Side chains at the interface of a minibinder and a Tubby domain protein

The target is a Tubby C-terminal domain-containing protein from Kurthia.

Target sequence: MQAYYYEIPAHLQHTEKEAIICDEQQVGTIQRVYSNGLKKVIDRMFDQKYFVQIDTKIEGFAPVTCKKIQRKGKIYYDAIEEGQPLYRIAYIGWKELIPDLMISNKKEQMTLEMNREDWSPFLYDEKTIARWRADYIEEKDTFRITFEMLEDSPFQNPALFLAIAQAALFIGA

Starting minibinder, 63 residues: HEETEEEYRARMSAFLSEQFKEVLKAFYANGGSDADYKKAYDFFKKNYEEYLDLDKLIDEVFN

A model of the two together, with the target as the first chain:
């Protein structure tokens, strides 16, 4: 088991890099980014989060970008990890107002069961292989994130899990 | 070869046209209101009209 921690401001207009900590050391960064300044202006002008993306980088692993895709009245996410086929993240079910997600590429698939007030598990072959949790810190208007890699699987890159979870829980819906 | 004014304007037109269409697609996917579309139309018209044929771009997205 490897545990990762970071804090990220709740306000989506904060696009600074945030440190990811493992074993009391910074091992990477997570960041809200825009591909250009006009898209940031548009999201601000409409008080929306249509175009913000999540960039995550963990030492020793390929960086991952997760972005929301909006086409022909449907919404899904793409995750881009160098050296891997494109990942597609699609909604597959609803628990209360928070959907479950299928994460797949040409080779493998896993599920993210999203929860707002508890651990959100990643499931591969019906086993919890990783889990993610956000705790809101009201006095700081900031989320404290805990992420744990649990069981072995074809999905080895912590940055992939972090980028998807951060995007789906804070860009999505 | 340095970029000519004509090349610059073509590049800006292509870029801004793509951005406007992406905004329209985002509203379409998320159930944007007529007011949202008008506000975006007015913003791009005010700031970028010399680079854009906005009515043509709307037609390309929805037809």
């Amino acid at each position: 088991m490897q545990a990762y921690y970071y804090e990220i401001p709740a306000h989506l207009q904060h696009t600074e890099k945030e440190a990811i900590i493992c074993d009391e050391q910074q091992v990477g960064t997570i960041q809200r980014v825009y591909s250009n300044g006009l898209k940031k202006v548009i999201d601000r002008m409409f008080d929306q989060k249509y175009f913000v993306q999540i960039d995550t980088k963990i030492e020793g692993f390929a960086p991952v970008t997760c972005k929301k895709i909006q086409r022909k009245g449907k919404i899904y996410y793409d995750a881009i990890e160098e050296g891997q086929p494109l990942y597609r993240i699609a909604y597959i079910g609803w628990k209360e107002l928070i959907p479950d997600l299928m994460i797949s590429n040409k080779k493998e698939q896993m599920t993210l069961e999203m929860n707002r007030e508890d651990w959100s598990p990643f499931l591969y072959d019906e086993k919890t292989i990783a889990r993610w949790r956000a705790d809101y810190i009201e006095e700081k208007d900031t989320f404290r994130i805990t992420f744990e890699m649990l069981e072995d699987s074809p999905f080895q890159n912590p940055a992939l899990f972090l980028a998807i979870a951060q995007a789906a829980l804070f860009i999505g819906a | 070869h340095e970029e000519t004014e004509e090349e610059y304007r073509a590049r800006m037109s292509a870029f801004l046209s793509e951005q406007f269409k992406e905004v329209l697609k985002a509203f379409y996917a998320n159930g944007g209101s007529d007011a949202d579309y008008k506000k975006a139309y007015d913003f791009f018209k005010k700031n970028y009209e010399e680079y854009l044929d906005l009515d043509k771009l709307i037609d390309e997205v929805f037809n």

The target site combines a hydrophobic helical patch (L38, I42, M45, F46), the loop aromatics Y50 and F51, the polar N36 and K39, and a basic stretch from Q70 to I75. Binder helix 1 meets it with positions between 15 and 30, and helix 2 with positions between 36 and 48.

All structures and effects here come from comparing computed predictions, and none is measured. Each mutation is made in the binder, on the current lead: the best design so far, initially the starting one.

Is V23T+Y28K good or bad news for binding? Binder V23 rests against target I42 and F51, and binder Y28 against target K72.

Result: Bad news, as predicted binding falls sharply and the mutant has no reliable placement. A hydroxyl among hydrophobic groups and a lysine beside another lysine could both hurt, but their effects cannot be separated.

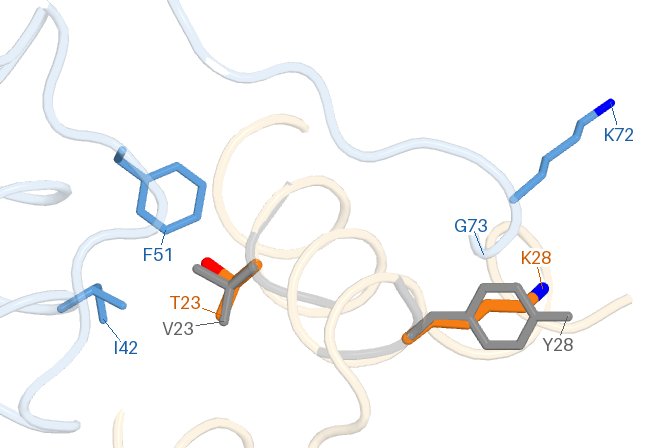
V23T+Y28K overlaid on the earlier pose near target I42, F51 and K72, with old side chains gray, new ones orange and target residues blue. These views use one predicted model apiece and draw its polar contacts as dashes; the text follows the consensus of the predictions, so the two can differ.

Does E22D strengthen binding? Binder E22 forms a salt bridge with target K39.

Result: Yes, predicted binding strengthens, and this mutant becomes the current lead. D22 keeps the bridge and also touches target F51. The shorter acid probably holds its charge in a snugger arrangement.

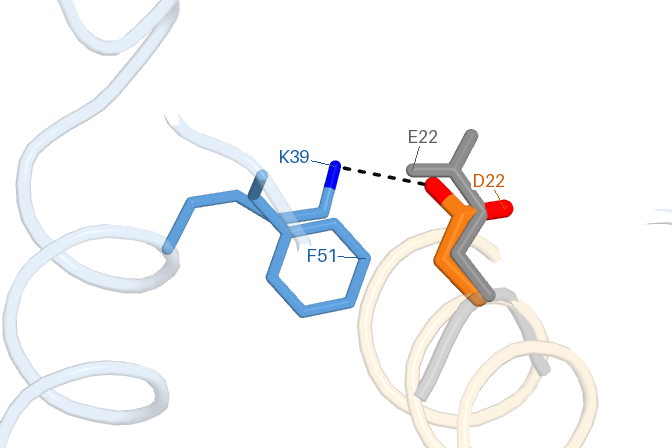
E22D with target K39 and F51.

Would F20Y be expected to raise or lower binding? Binder F20, in helix 1, makes no lasting contact with the target.

Result: Neither; predicted binding is about the same, and the lead keeps F20. Tyrosine finds no steady partner on the target either, which probably explains why its hydroxyl matters little.

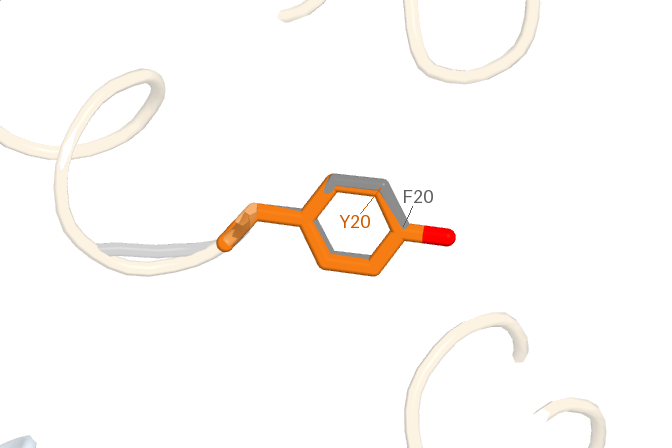
F20Y, with no target residue near enough to draw.

Is A29D good or bad news for binding? Binder A29 sets its methyl group against target Q70.

Result: Bad news, as predicted binding suffers greatly. Yet D29 touches target Q70 and R71 and hydrogen bonds to the backbone of target K72 and G73. These contacts do not explain the loss, though stripping water from a carboxylate may cost more than they repay.

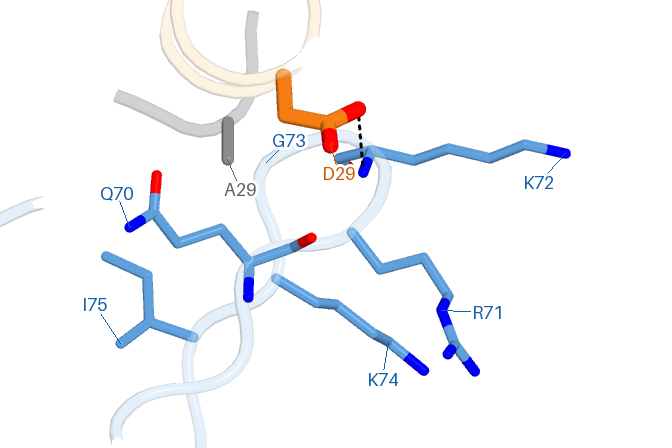
A29D with the target stretch from Q70 to I75.

Does N30L+K39W strengthen binding? Binder N30 touches target Y50 and hydrogen bonds to target Q70. Binder K39 lies along target M45 and F46, hydrogen bonding to the M45 backbone.

Result: No, predicted binding gets far weaker, with no dependable bound arrangement. Leucine's side chain cannot hydrogen bond and tryptophan may be too bulky, so either or both could be responsible.

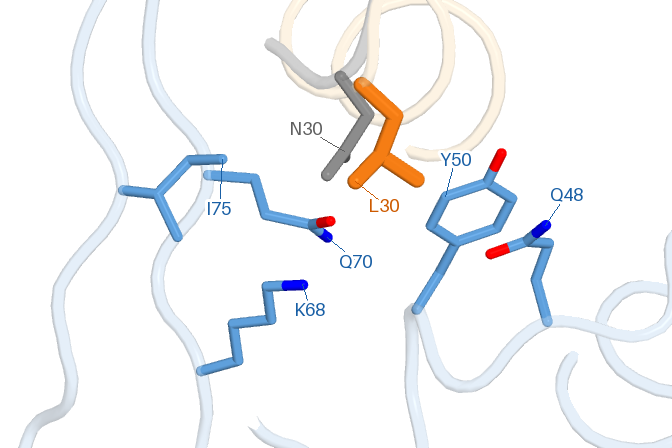
N30L overlaid on the earlier pose near target Y50, K68 and Q70.

Would Q19Y be expected to raise or lower binding? Binder Q19 hydrogen bonds to target N36 and K39 and leans on target L38.

Result: Lower it, by a large predicted margin. The binder's position becomes uncertain. A rigid ring probably cannot fit where the slender amide reaches its polar partners.

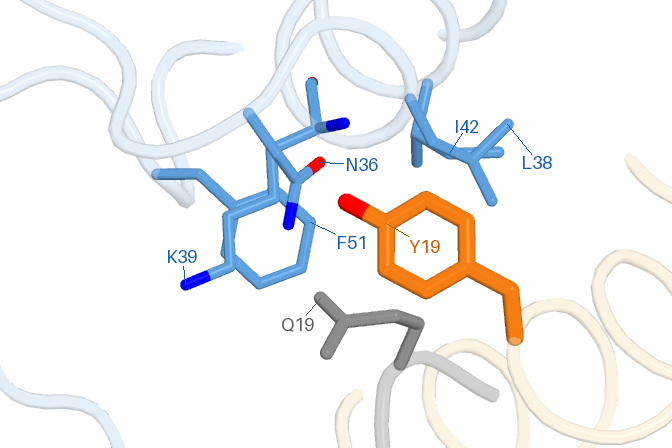
Q19Y with target N36, L38 and K39.

Is A40M good or bad news for binding? Binder A40, in helix 2, sits against target F46.

Result: Bad news, with a steep drop in predicted binding. M40 contacts target I42 instead of F46. Although methionine is hydrophobic, its length likely disturbs the close fit that alanine allows.

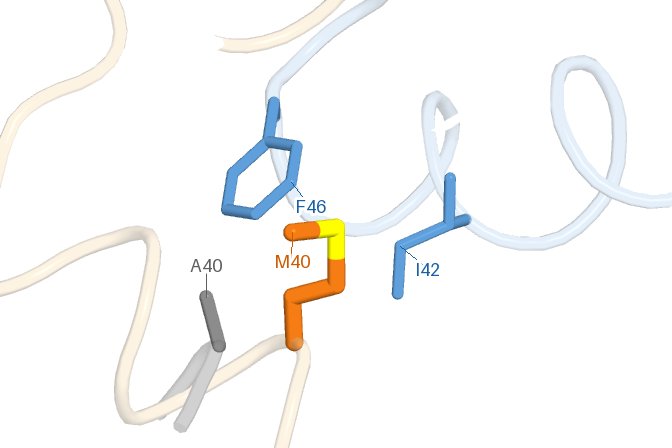
A40M with target I42 and F46.

Does A26V strengthen binding? Binder A26 nestles among target Y50, F51 and Q70.

Result: No, modelled binding gets much weaker. V26 keeps both aromatic contacts but loses target Q70, while binder D22 loses target F51 and binder A40 loses target F46. This suggests that the branched side chain wedges the surfaces apart.

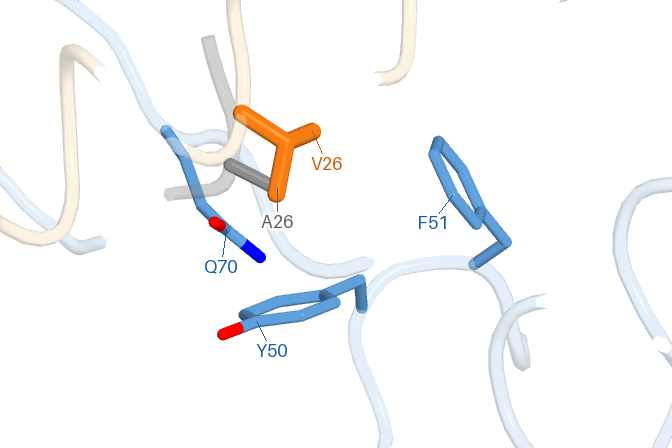
A26V with target Y50, F51 and Q70.

Would A29G be expected to raise or lower binding? The current lead still has A29 against target Q70.

Result: Lower it, according to the prediction. G29 only grazes target R71 and K72. Glycine removes the methyl group and tends to loosen helices; since aspartate also loses, a small nonpolar side chain seems to suit this spot.

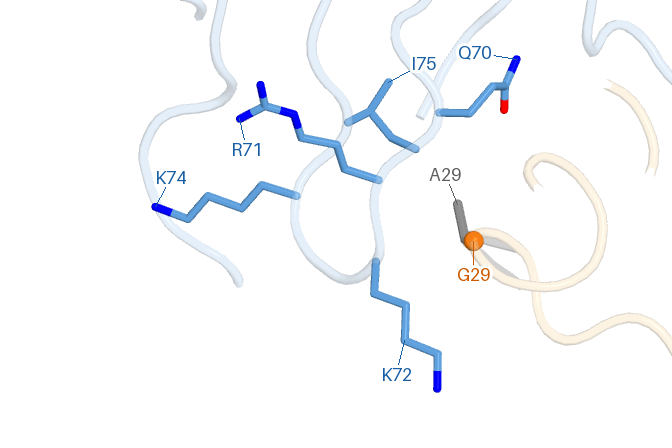
A29G with target Q70, R71 and K72.

Is K25A good or bad news for binding? Binder K25 just brushes target Q70.

Result: Good news, as predicted binding rises, and K25A joins E22D in the current lead. A25 also just brushes Q70, but binder Y28 and A29 now reach target G73. Removing a positive charge may let helix 1 settle nearer the target's basic stretch.

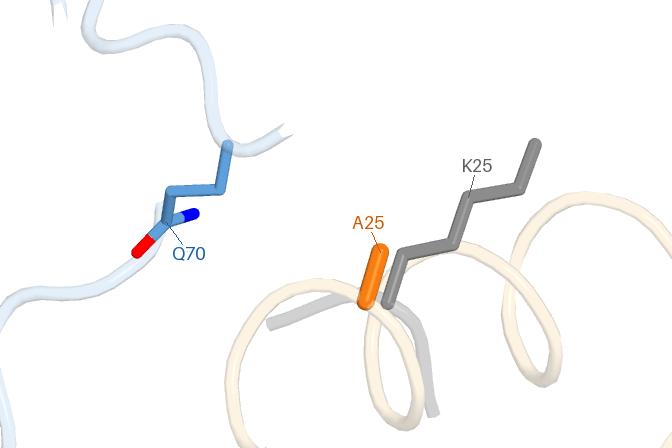
K25A with target Q70.

Does D36K strengthen binding? Binder D36, in helix 2, lies against target F46.

Result: No, predicted binding gets far weaker, and no convincing complex forms. The old contact alone does not explain this. Lysine's length or charge may disturb nearby binder K39.

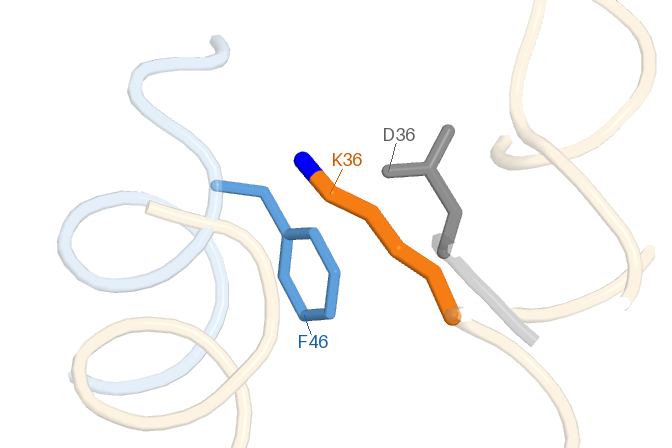
D36K overlaid on the earlier pose near target F46.

Would A25P be expected to raise or lower binding? Binder A25 sits within helix 1, in faint contact with target Q70.

Result: Lower it, and greatly, in the prediction. The binder cannot be placed reliably. Proline lacks the backbone NH that a helix needs, so it probably distorts the segment carrying the neighboring contacts.

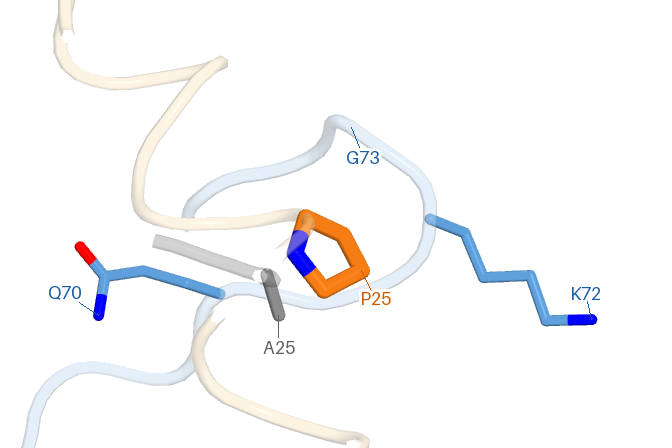
A25P overlaid on the earlier pose near target Q70, K72 and G73.

Is Y48L good or bad news for binding? Binder Y48 rests on target L38.

Result: Bad news, as computed binding suffers. L48 scarcely reaches target L38, suggesting that hydrophobic character is not enough without the ring's reach.

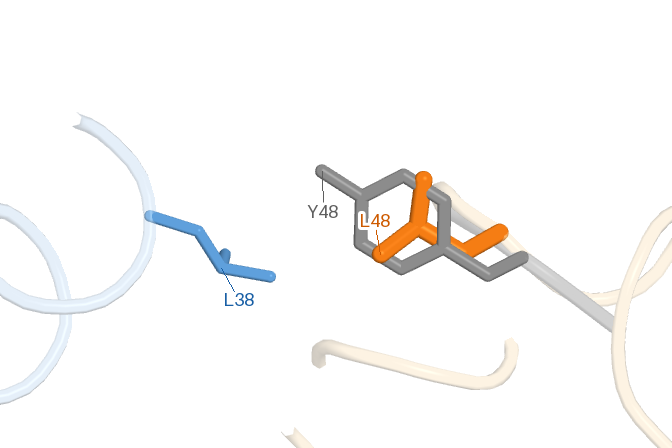
Y48L with target L38.

Does A25E+F43Y strengthen binding? Binder A25 skims target Q70, while binder F43 covers target L38, I42 and M45.

Result: Yes, predicted binding strengthens, and both mutations enter the current lead. E25 lies against target R71 and hydrogen bonds to the backbone of target K72, while Y43 keeps the phenylalanine's partners. An acid plausibly suits this basic stretch, but neither mutation can be credited alone.

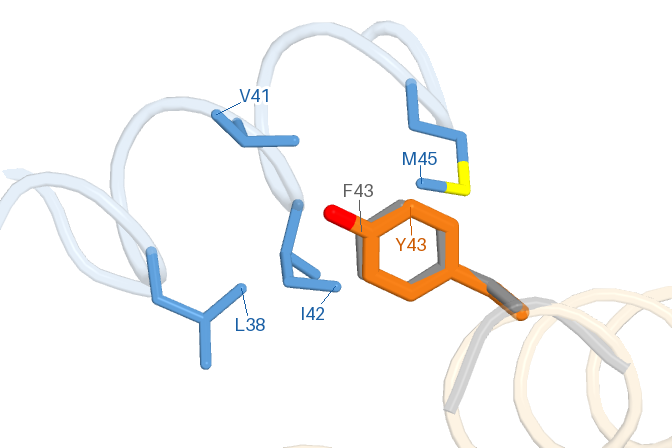
F43Y with target L38, V41, I42 and M45.

Would Q19D be expected to raise or lower binding? Binder Q19 still hydrogen bonds to target N36 and K39 and touches target L38.

Result: Neither; predicted binding is about unchanged, so Q19 stays. D19 keeps the N36 bond and L38 contact and forms a salt bridge with target K39, but binder Y43 loses target L38. Gain and loss may cancel.

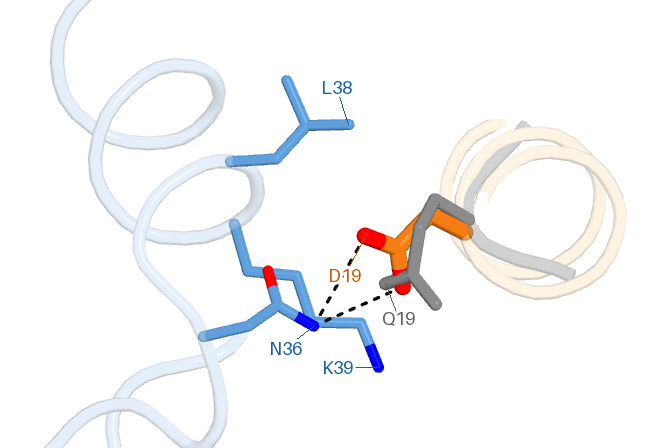
Q19D with target N36, L38 and K39.

Is E25R good or bad news for binding? Binder E25 touches target R71 and bonds to the backbone of target K72.

Result: Bad news, as predicted binding declines. R25 still touches target R71, but loses the hydrogen bond and brings like charges together. Repulsion is a likely cause, consistent with the gain from K25A.

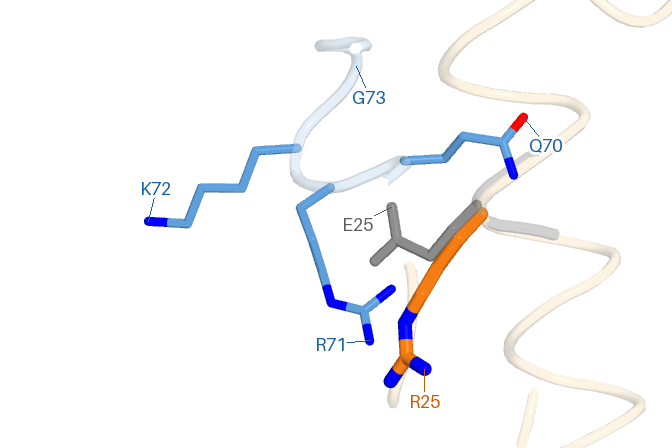
E25R with target Q70, R71, K72 and G73.

Does E25H+Y43I strengthen binding? Binder E25 engages target R71 and K72, and binder Y43 spans target L38, I42 and M45.

Result: No, modelled binding gets weaker. H25 touches target R71 without the K72 bond, and I43 reaches only target M45. Binder K39 and A40 also stop packing against target M45 and F46, respectively. Either mutation may contribute.

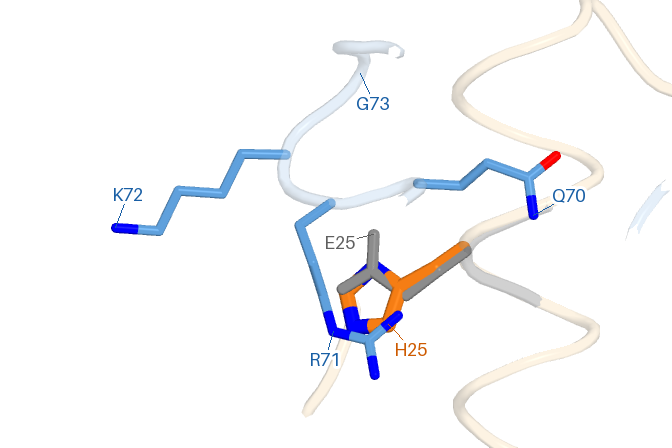
E25H with target Q70, R71, K72 and G73.

Would Y43E be expected to raise or lower binding? Binder Y43 lies across target L38, I42 and M45.

Result: Lower it, with a large predicted loss and no trustworthy placement. Glutamate probably fails because it replaces a broad ring with a charge facing hydrophobic side chains.

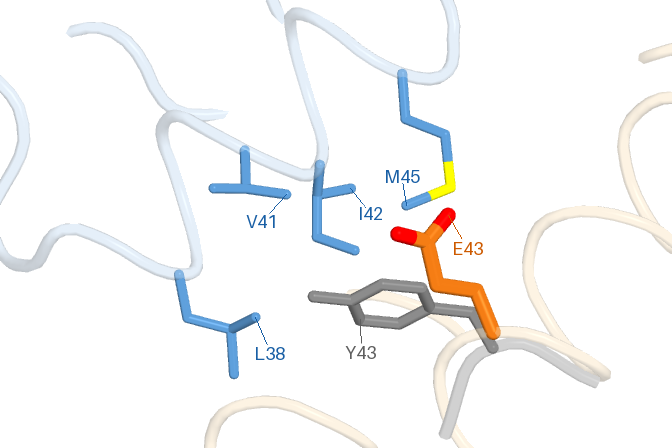
Y43E overlaid on the earlier pose near target L38, I42 and M45.

The best design is E22D+K25E+F43Y relative to the start. It has a confidently modelled interface and is predicted to bind far better than the starting design.

Final sequence: HEETEEEYRARMSAFLSEQFKDVLEAFYANGGSDADYKKAYDYFKKNYEEYLDLDKLIDEVFN

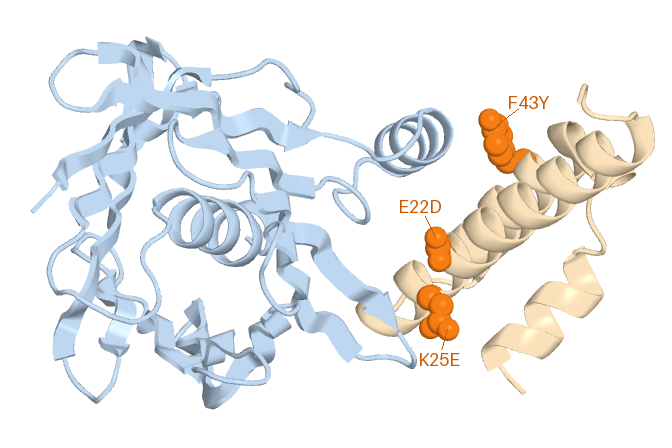
The final complex, with the target pale blue, the binder pale orange and side chains that differ from the start as orange spheres.

The predictions favor a binder that covers the target's hydrophobic patch with aromatic rings at binder positions 43 and 48, and keeps alanine at 26, 29 and 40, where space appears tight. Binder F15, V23, F27, Y28, N30, K39 and F44 also carry contacts, though none is tested alone, and D36 is favored over lysine.

Around that core, they favor glutamine or aspartate at binder 19 for target N36 and K39, and aspartate at binder 22 for target K39. At binder 25, facing target R71 and K72, the best design has glutamate. They disfavor positive charge or proline at binder 25, extra bulk at 19, 26 or 40, glycine at 29, and an acid at 29 or 43.